The binder covered a largely helical surface of a bacterial helix-turn-helix transcriptional regulator. A patch of phenylalanines and aliphatic side chains lay at its centre, bordered by the target's N-terminal tail on one side and by polar and charged residues on others.

Target sequence: MAMSRTLFFSRLKSLTGKAPQEFIRLIRLQNAAELLKNGYSVSDASIQSGFANSKYFSSLFKKTFGVQPSKFQHPD

The starting design was an 84-residue helical minibinder: PPSPEEQFQELLADLVEVALKAEDADSAAELARLRARFEARYERIESHLRENGLPTDKKLEAIEFVRTEFDATMAEQERAVAAQ

Co-folded model of the target and the binder:
């Protein structure tokens, strides 16, 4: 980017009200969802997307996508 | 289910992720894939805002800001790849 990541996220916060950590958390959840679609286990998807605590991961995932990670991996 | 506002925030985060990935892209094929992905996501956000009656000046400014930064990053990376 032409500007630093610090300035980039500062501008996004002024426009959206969302801190950098909130964007990073959502990006990690989106990456985890992609890993689940590609057949990774819930545990591996959580770890590889950057979550240390699987219960916290599962809670945030459900809040974001409306279903538990295991349901996302095995629809229906 | 997520509200229309929550859905906007998720779509915006996805758009931001594509812009960040462009910084690390080092091949023409990857840059082309990122361009296509970005444009599809951008269109999705615009349609989402229109269909749900959410177009505020700040939301439109946010997605345009990300687009401006993505375009600048892509131009840098395309030049770097062409110099290889």
């Amino acid at each position: 980017m032409a500007m630093s990541r610090t300035l980039f996220f500062s501008r996004l916060k002024s426009l959206t009200g969302k801190a950098p950590q909130e964007f990073i958390r959502l990006i990690r959840l989106q990456n985890a969802a992609e890993l689940l679609k590609n057949g990774y286990s819930v545990s591996d998807a959580s770890i590889q997307s950057g979550f240390a605590n699987s219960k916290y991961f599962s809670s945030l995932f459900k809040k974001t996508f409306g279903v538990q990670p295991s349901k996302f991996q095995h629809p229906d | 289910p997520p509200s229309p506002e929550e859905q906007f925030q998720e779509l915006l985060a996805d758009l931001v992720e594509v812009a960040l990935k462009a910084e690390d892209a080092d091949s023409a094929a990857e840059l082309a894939r990122l361009r296509a992905r970005f444009e599809a996501r951008y269109e999705r956000i615009e349609s989402h805002l229109r269909e749900n009656g959410l177009p505020t000046d700040k939301k439109l400014e946010a997605i345009e800001f990300v687009r401006t930064e993505f375009d600048a990053t892509m131009a840098e990376q395309e030049r770097a790849v062409a110099a290889q």

Its first and third helices lay against the target. All structures and binding outcomes described here were computed, and none was measured.

The first variant, P1->G, altered the binder's N-terminal residue, which had no stable contact with the target. It ranked about the same as the starting design. Glycine made no lasting contact either, and the mutation was not kept.

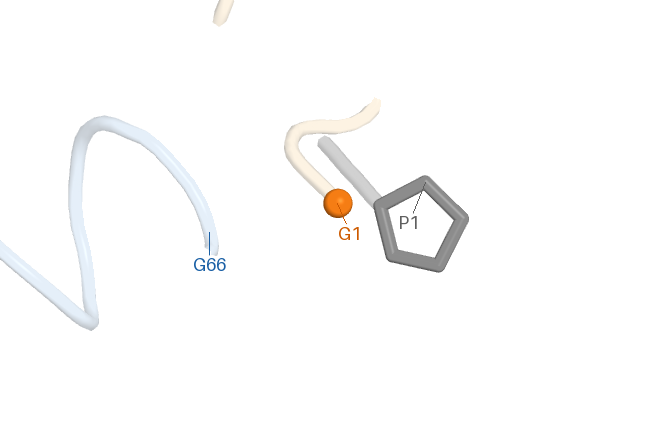
P1->G near target G66, with the old side chain in gray, the new one in orange and target residues in blue. In every panel, a dashed line is a polar contact in that particular model; the text follows the consensus of the predictions, so the two can differ.

E10->I replaced a helix 1 glutamate that rested on target T64 and made a backbone hydrogen bond to target Q30. Predicted binding was stronger. Isoleucine packed against Q30, T64 and F65 of the target, suggesting that this partly apolar site suited a hydrocarbon side chain better than a carboxylate. This variant became the working design.

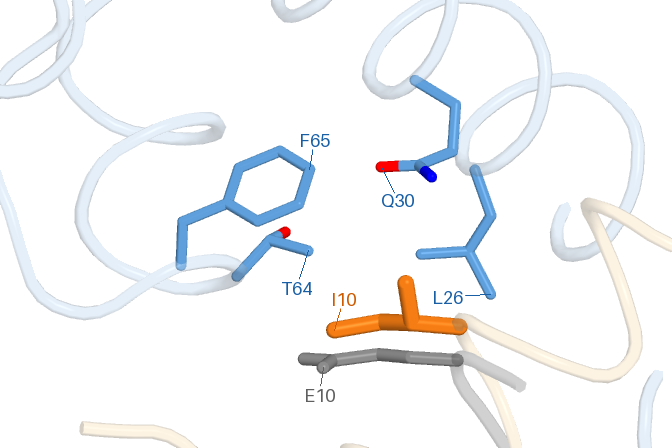
E10->I among target L26, Q30, T64 and F65.

P1->G was then tried on this background, where the proline grazed target F65 and G66. The ranking was essentially unmoved. Glycine only brushed F65, as might be expected of a loose chain end, and proline stayed.

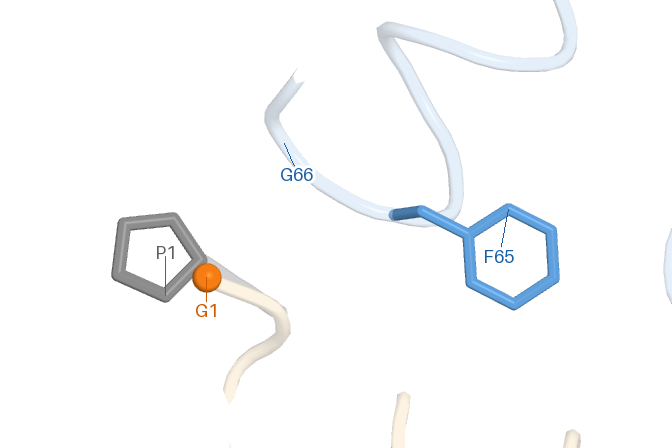
P1->G beside target F65 and G66.

V16->F enlarged a helix 1 residue seated against target F8, F9 and F23. The variant was predicted to bind far worse. It could not be placed on the target with confidence, so its contacts were unknown. Valine probably already filled the space among these rings, leaving no room for another.

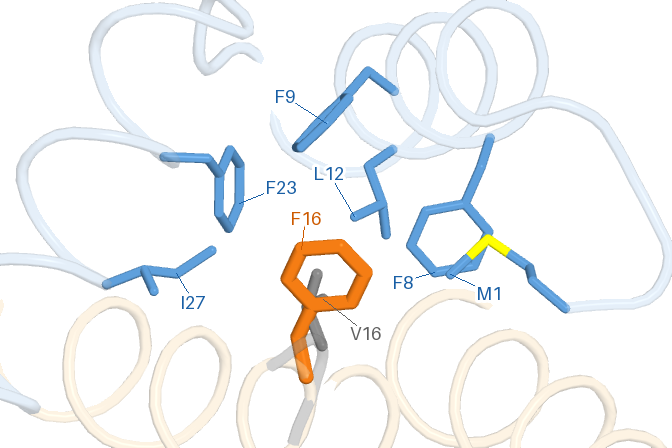
V16->F with target F8, F9, L12, F23 and I27.

In E17->S/A72->G/Q77->R, the glutamate had packed on target I27 and hydrogen-bonded to N31, the alanine had skimmed target A2, and the glutamine had no steady partner. The combination made little difference to the score. Serine kept I27 but lost the hydrogen bond, while G72 and R77 stayed clear of the target. Elsewhere, binder D14 gained contact with Q30, and I10, V16 and V66 each gave up some packing. Opposing effects may have cancelled, and the set was dropped.

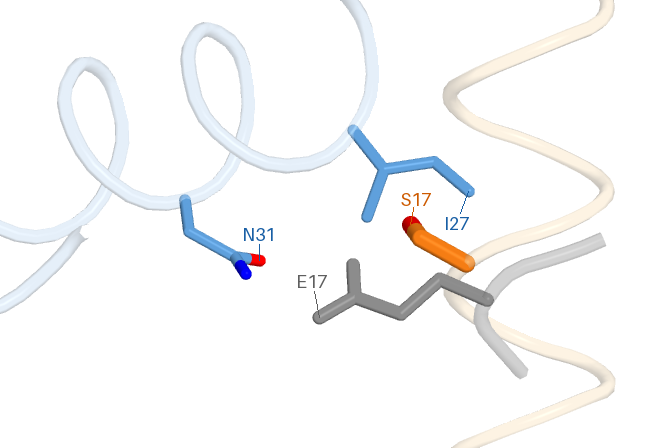
E17->S beside target I27 and N31.

A13->I added bulk in helix 1, where alanine lay against target L26. It ranked worse than the working design. Isoleucine reached target F23, L26, I27 and Q30, but binder I10 lost its packing on Q30 and T64, and V16 exchanged target F9 for L12. The larger side chain seemed to gain its contacts by displacing its neighbours.

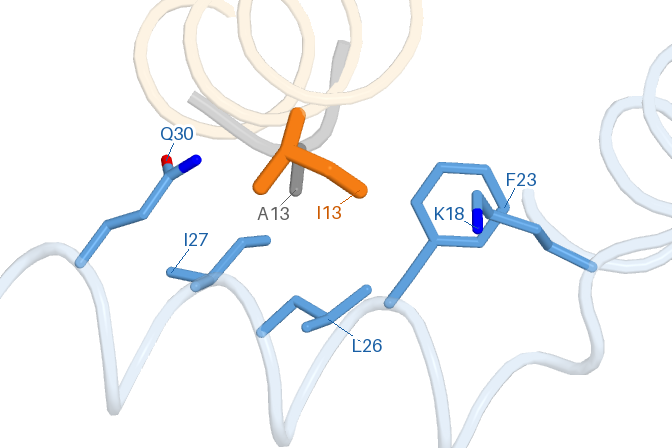
A13->I against target F23, L26, I27 and Q30.

In helix 3, F65->L replaced the binder phenylalanine that packed on target M3, F8, R11 and L12. This variant was inferior by the score. Leucine touched the same residues, and binder E69 gained a hydrogen bond to the backbone of target A2, so the contacts did not explain the decline. The smaller side chain may have filled the site less well on this background.

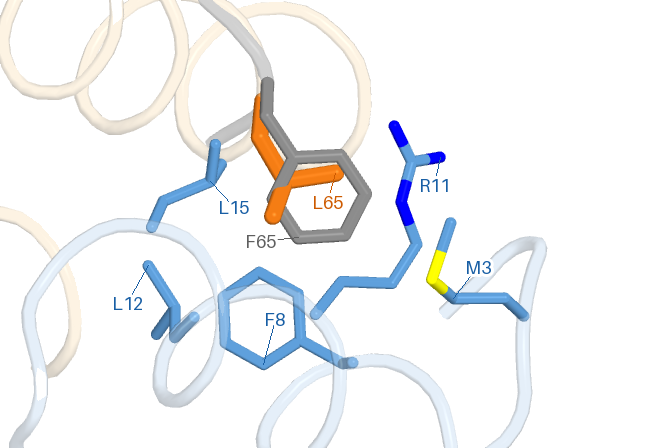
Binder F65->L with target M3, F8, R11, L12 and L15.

A72->M lengthened a helix 3 residue that only just reached target A2. Predicted binding was about the same. Methionine did pack on A2, but this peripheral contact apparently added little, and alanine was retained.

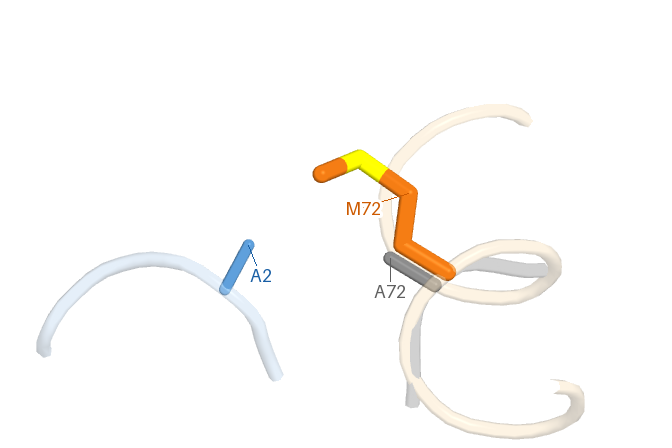
A72->M next to target A2.

Q9->L/F65->L/E69->Q changed both contacting helices. Q9 had lain on target K18, binder F65 on M3, F8, R11 and L12, and E69 on M3 and F8. Together the mutations were predicted to strengthen binding, and all three entered the working design. L9 stayed on K18, L65 added target L15, and Q69 added A2 and a hydrogen bond to the backbone of M3. Binder A72 and E76 also engaged A2, while V16 lost target F23 and E23 shifted its packing from M1 to R5. Helix 3 appeared to hold the target's tail more closely, although this variant could not apportion the credit. Since F65->L alone had been unfavourable, its partners either outweighed it or changed its fit.

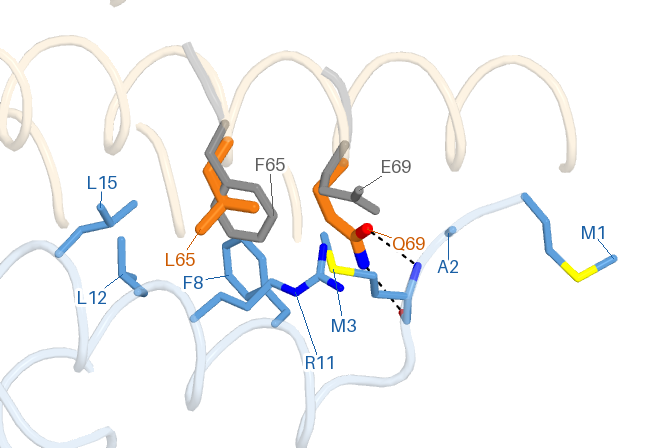
F65->L/E69->Q with target M1, A2, M3, F8, R11, L12 and L15.

E76->R reversed the charge of a helix 3 residue that hydrogen-bonded to the backbone of target A2. The variant ranked level with the working design. Arginine made only glancing contact with A2, which implied that this outlying bond was dispensable. Glutamate was kept.

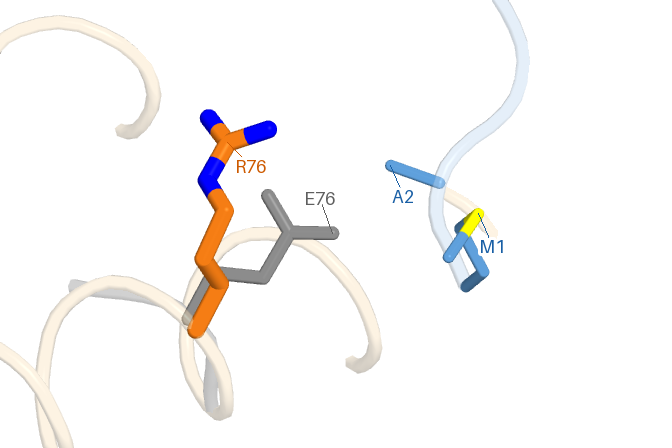
E76->R near target M1 and A2.

L20->G/E23->D/E76->D shortened three side chains. L20 had packed on target R5 and F9, E23 had packed on R5 and formed a salt bridge with it, and E76 had bonded to the A2 backbone. Predicted binding was much weaker. G20 and D76 had no steady contact, D23 scarcely reached R5, and binder I10 lost its backbone bond to Q30. Lost packing, the broken salt bridge and glycine's tendency to loosen a helix could all have contributed, but they were not tested separately.

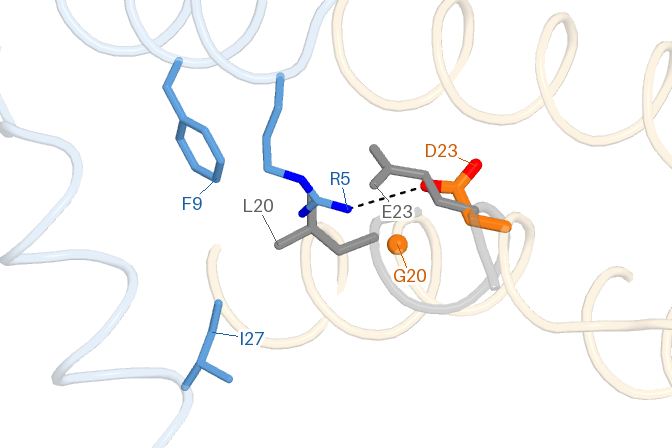
L20->G/E23->D with target R5, F9 and I27.

E17->W put a large aromatic residue where glutamate met target I27 and hydrogen-bonded to N31. It was predicted to bind worse. Tryptophan preserved both interactions, while binder R37 gained a salt bridge to target E34 and E23 lost packing on R5. These shifts gave no clear explanation, though a bulky ring may have been ill suited to this polar edge.

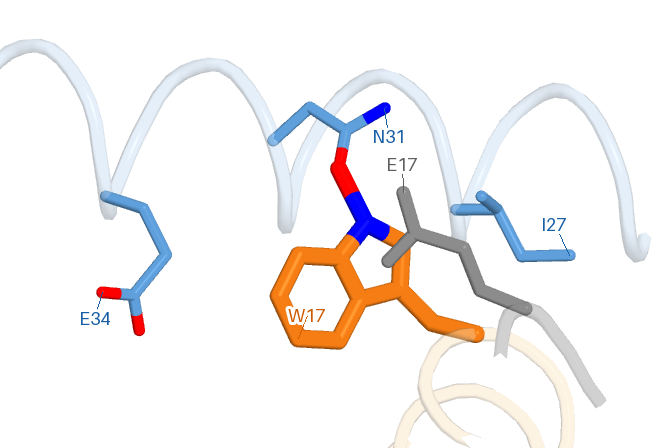
E17->W beside target I27, N31 and E34.

A72->V altered an alanine that by now packed on target M1 and A2. The variant ranked worse, although valine touched the same residues. The contacts offered no reason. Branching close to the backbone, absent from the glycine and methionine tolerated on an earlier background, may have been awkward here.

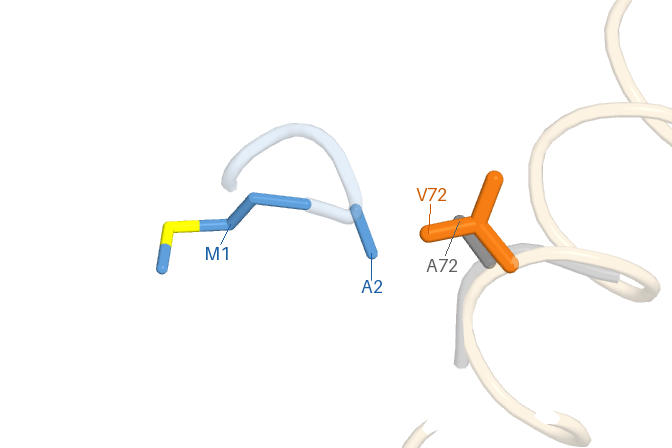
A72->V against target M1 and A2.

L9->Q restored the original glutamine in place of the leucine resting on target K18. The reversion was predicted to weaken binding. Glutamine still touched K18, and binder V16 regained target F23. This variant isolated a benefit of L9, plausibly because leucine better matched the hydrocarbon stem of the lysine.

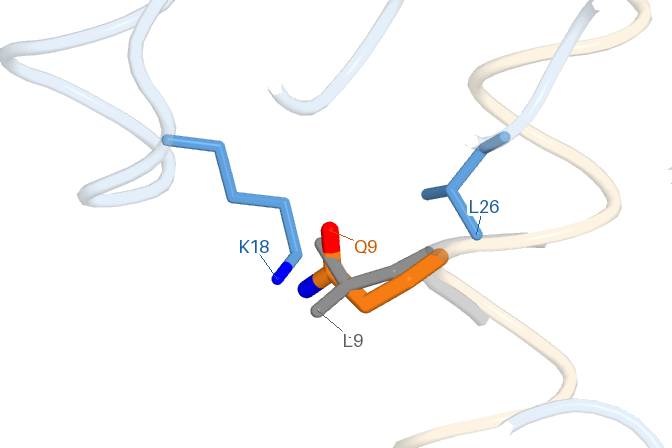
L9->Q with target K18 and L26.

Q69->M replaced the glutamine that packed on target A2, M3 and F8 and hydrogen-bonded to the M3 backbone. By the score, the variant was inferior. Methionine retained only F8, while binder K58 gained contact with L15 and E23 lost packing on R5. An amide can pair with exposed backbone in a way that methionine cannot, which probably helped secure the target's tail.

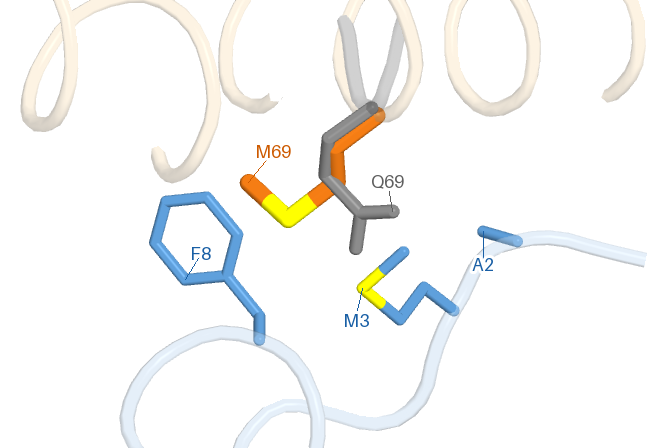
Q69->M with target A2, M3 and F8.

E17->R reversed the charge of the glutamate that contacted target I27 and N31. This variant ranked better and became the working design. Arginine kept the I27 packing and the N31 hydrogen bond, reached Q30, and formed a salt bridge with target E34. Binder D14 and V16 gained packing, while P2, I10 and E23 lost some. The likely advantage was a long, positive side chain that could lie across I27 and end at an acidic partner.

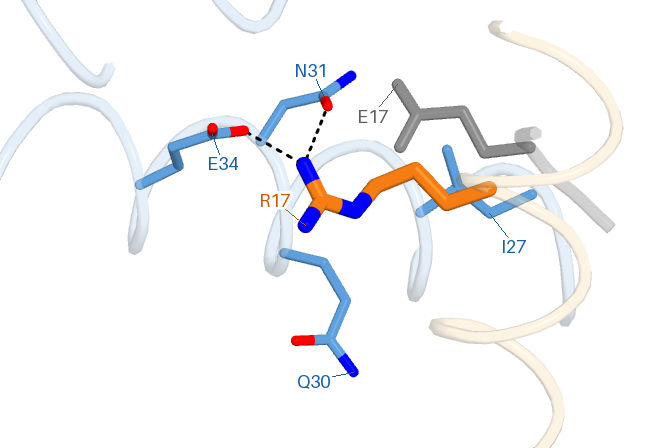
E17->R among target I27, Q30, N31 and E34.

R17->S cut back that arginine, with its contacts to target I27, Q30, N31 and E34. Predicted binding weakened, and serine touched only I27. Serine had been tolerated in place of glutamate within an earlier combination, so the loss here pointed to what arginine had added, particularly the salt bridge.

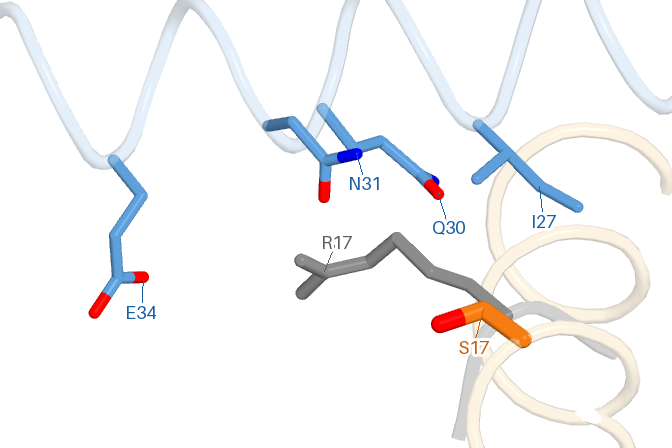
R17->S with target I27, Q30, N31 and E34.

The best design overall carried Q9->L/E10->I/E17->R/F65->L/E69->Q. It ranked far better than the starting design, and its interface was predicted with confidence.

Final sequence: PPSPEEQFLILLADLVRVALKAEDADSAAELARLRARFEARYERIESHLRENGLPTDKKLEAIELVRTQFDATMAEQERAVAAQ

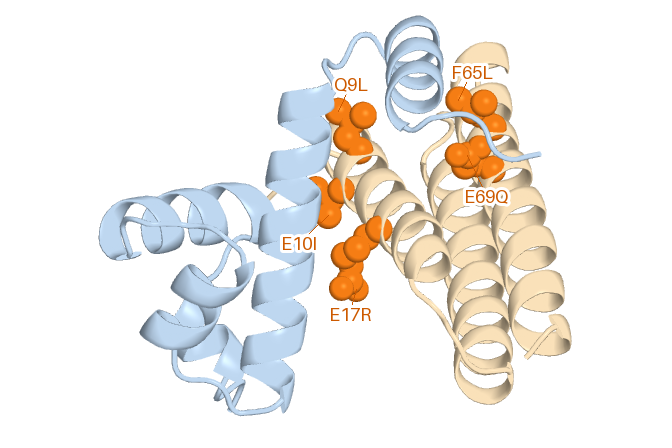
The final complex, with the target in pale blue, the binder in pale orange and the side chains that differ from the start as orange spheres.

Against this target, the predictions favoured a closely fitted apolar centre with matched polar groups around it. In binder helix 1, they preferred leucine at 9 against target K18, isoleucine at 10 by T64, and compact residues at 13 and 16 facing L26 and the phenylalanines. Position 17 did best with arginine reaching target N31 and E34, and L20 and E23 were best left long enough to meet R5. In helix 3, position 65 supplied hydrophobic packing around target F8 and L12, with leucine favoured only alongside other mutations, and 69 suited a glutamine bonded to the M3 backbone. The tested changes at positions 1 and 76 offered no gain. The predictions argued against added bulk at 13 or 16, tryptophan or serine in preference to arginine at 17, methionine at 69, valine at 72, and shortening 20, 23 and 76 together.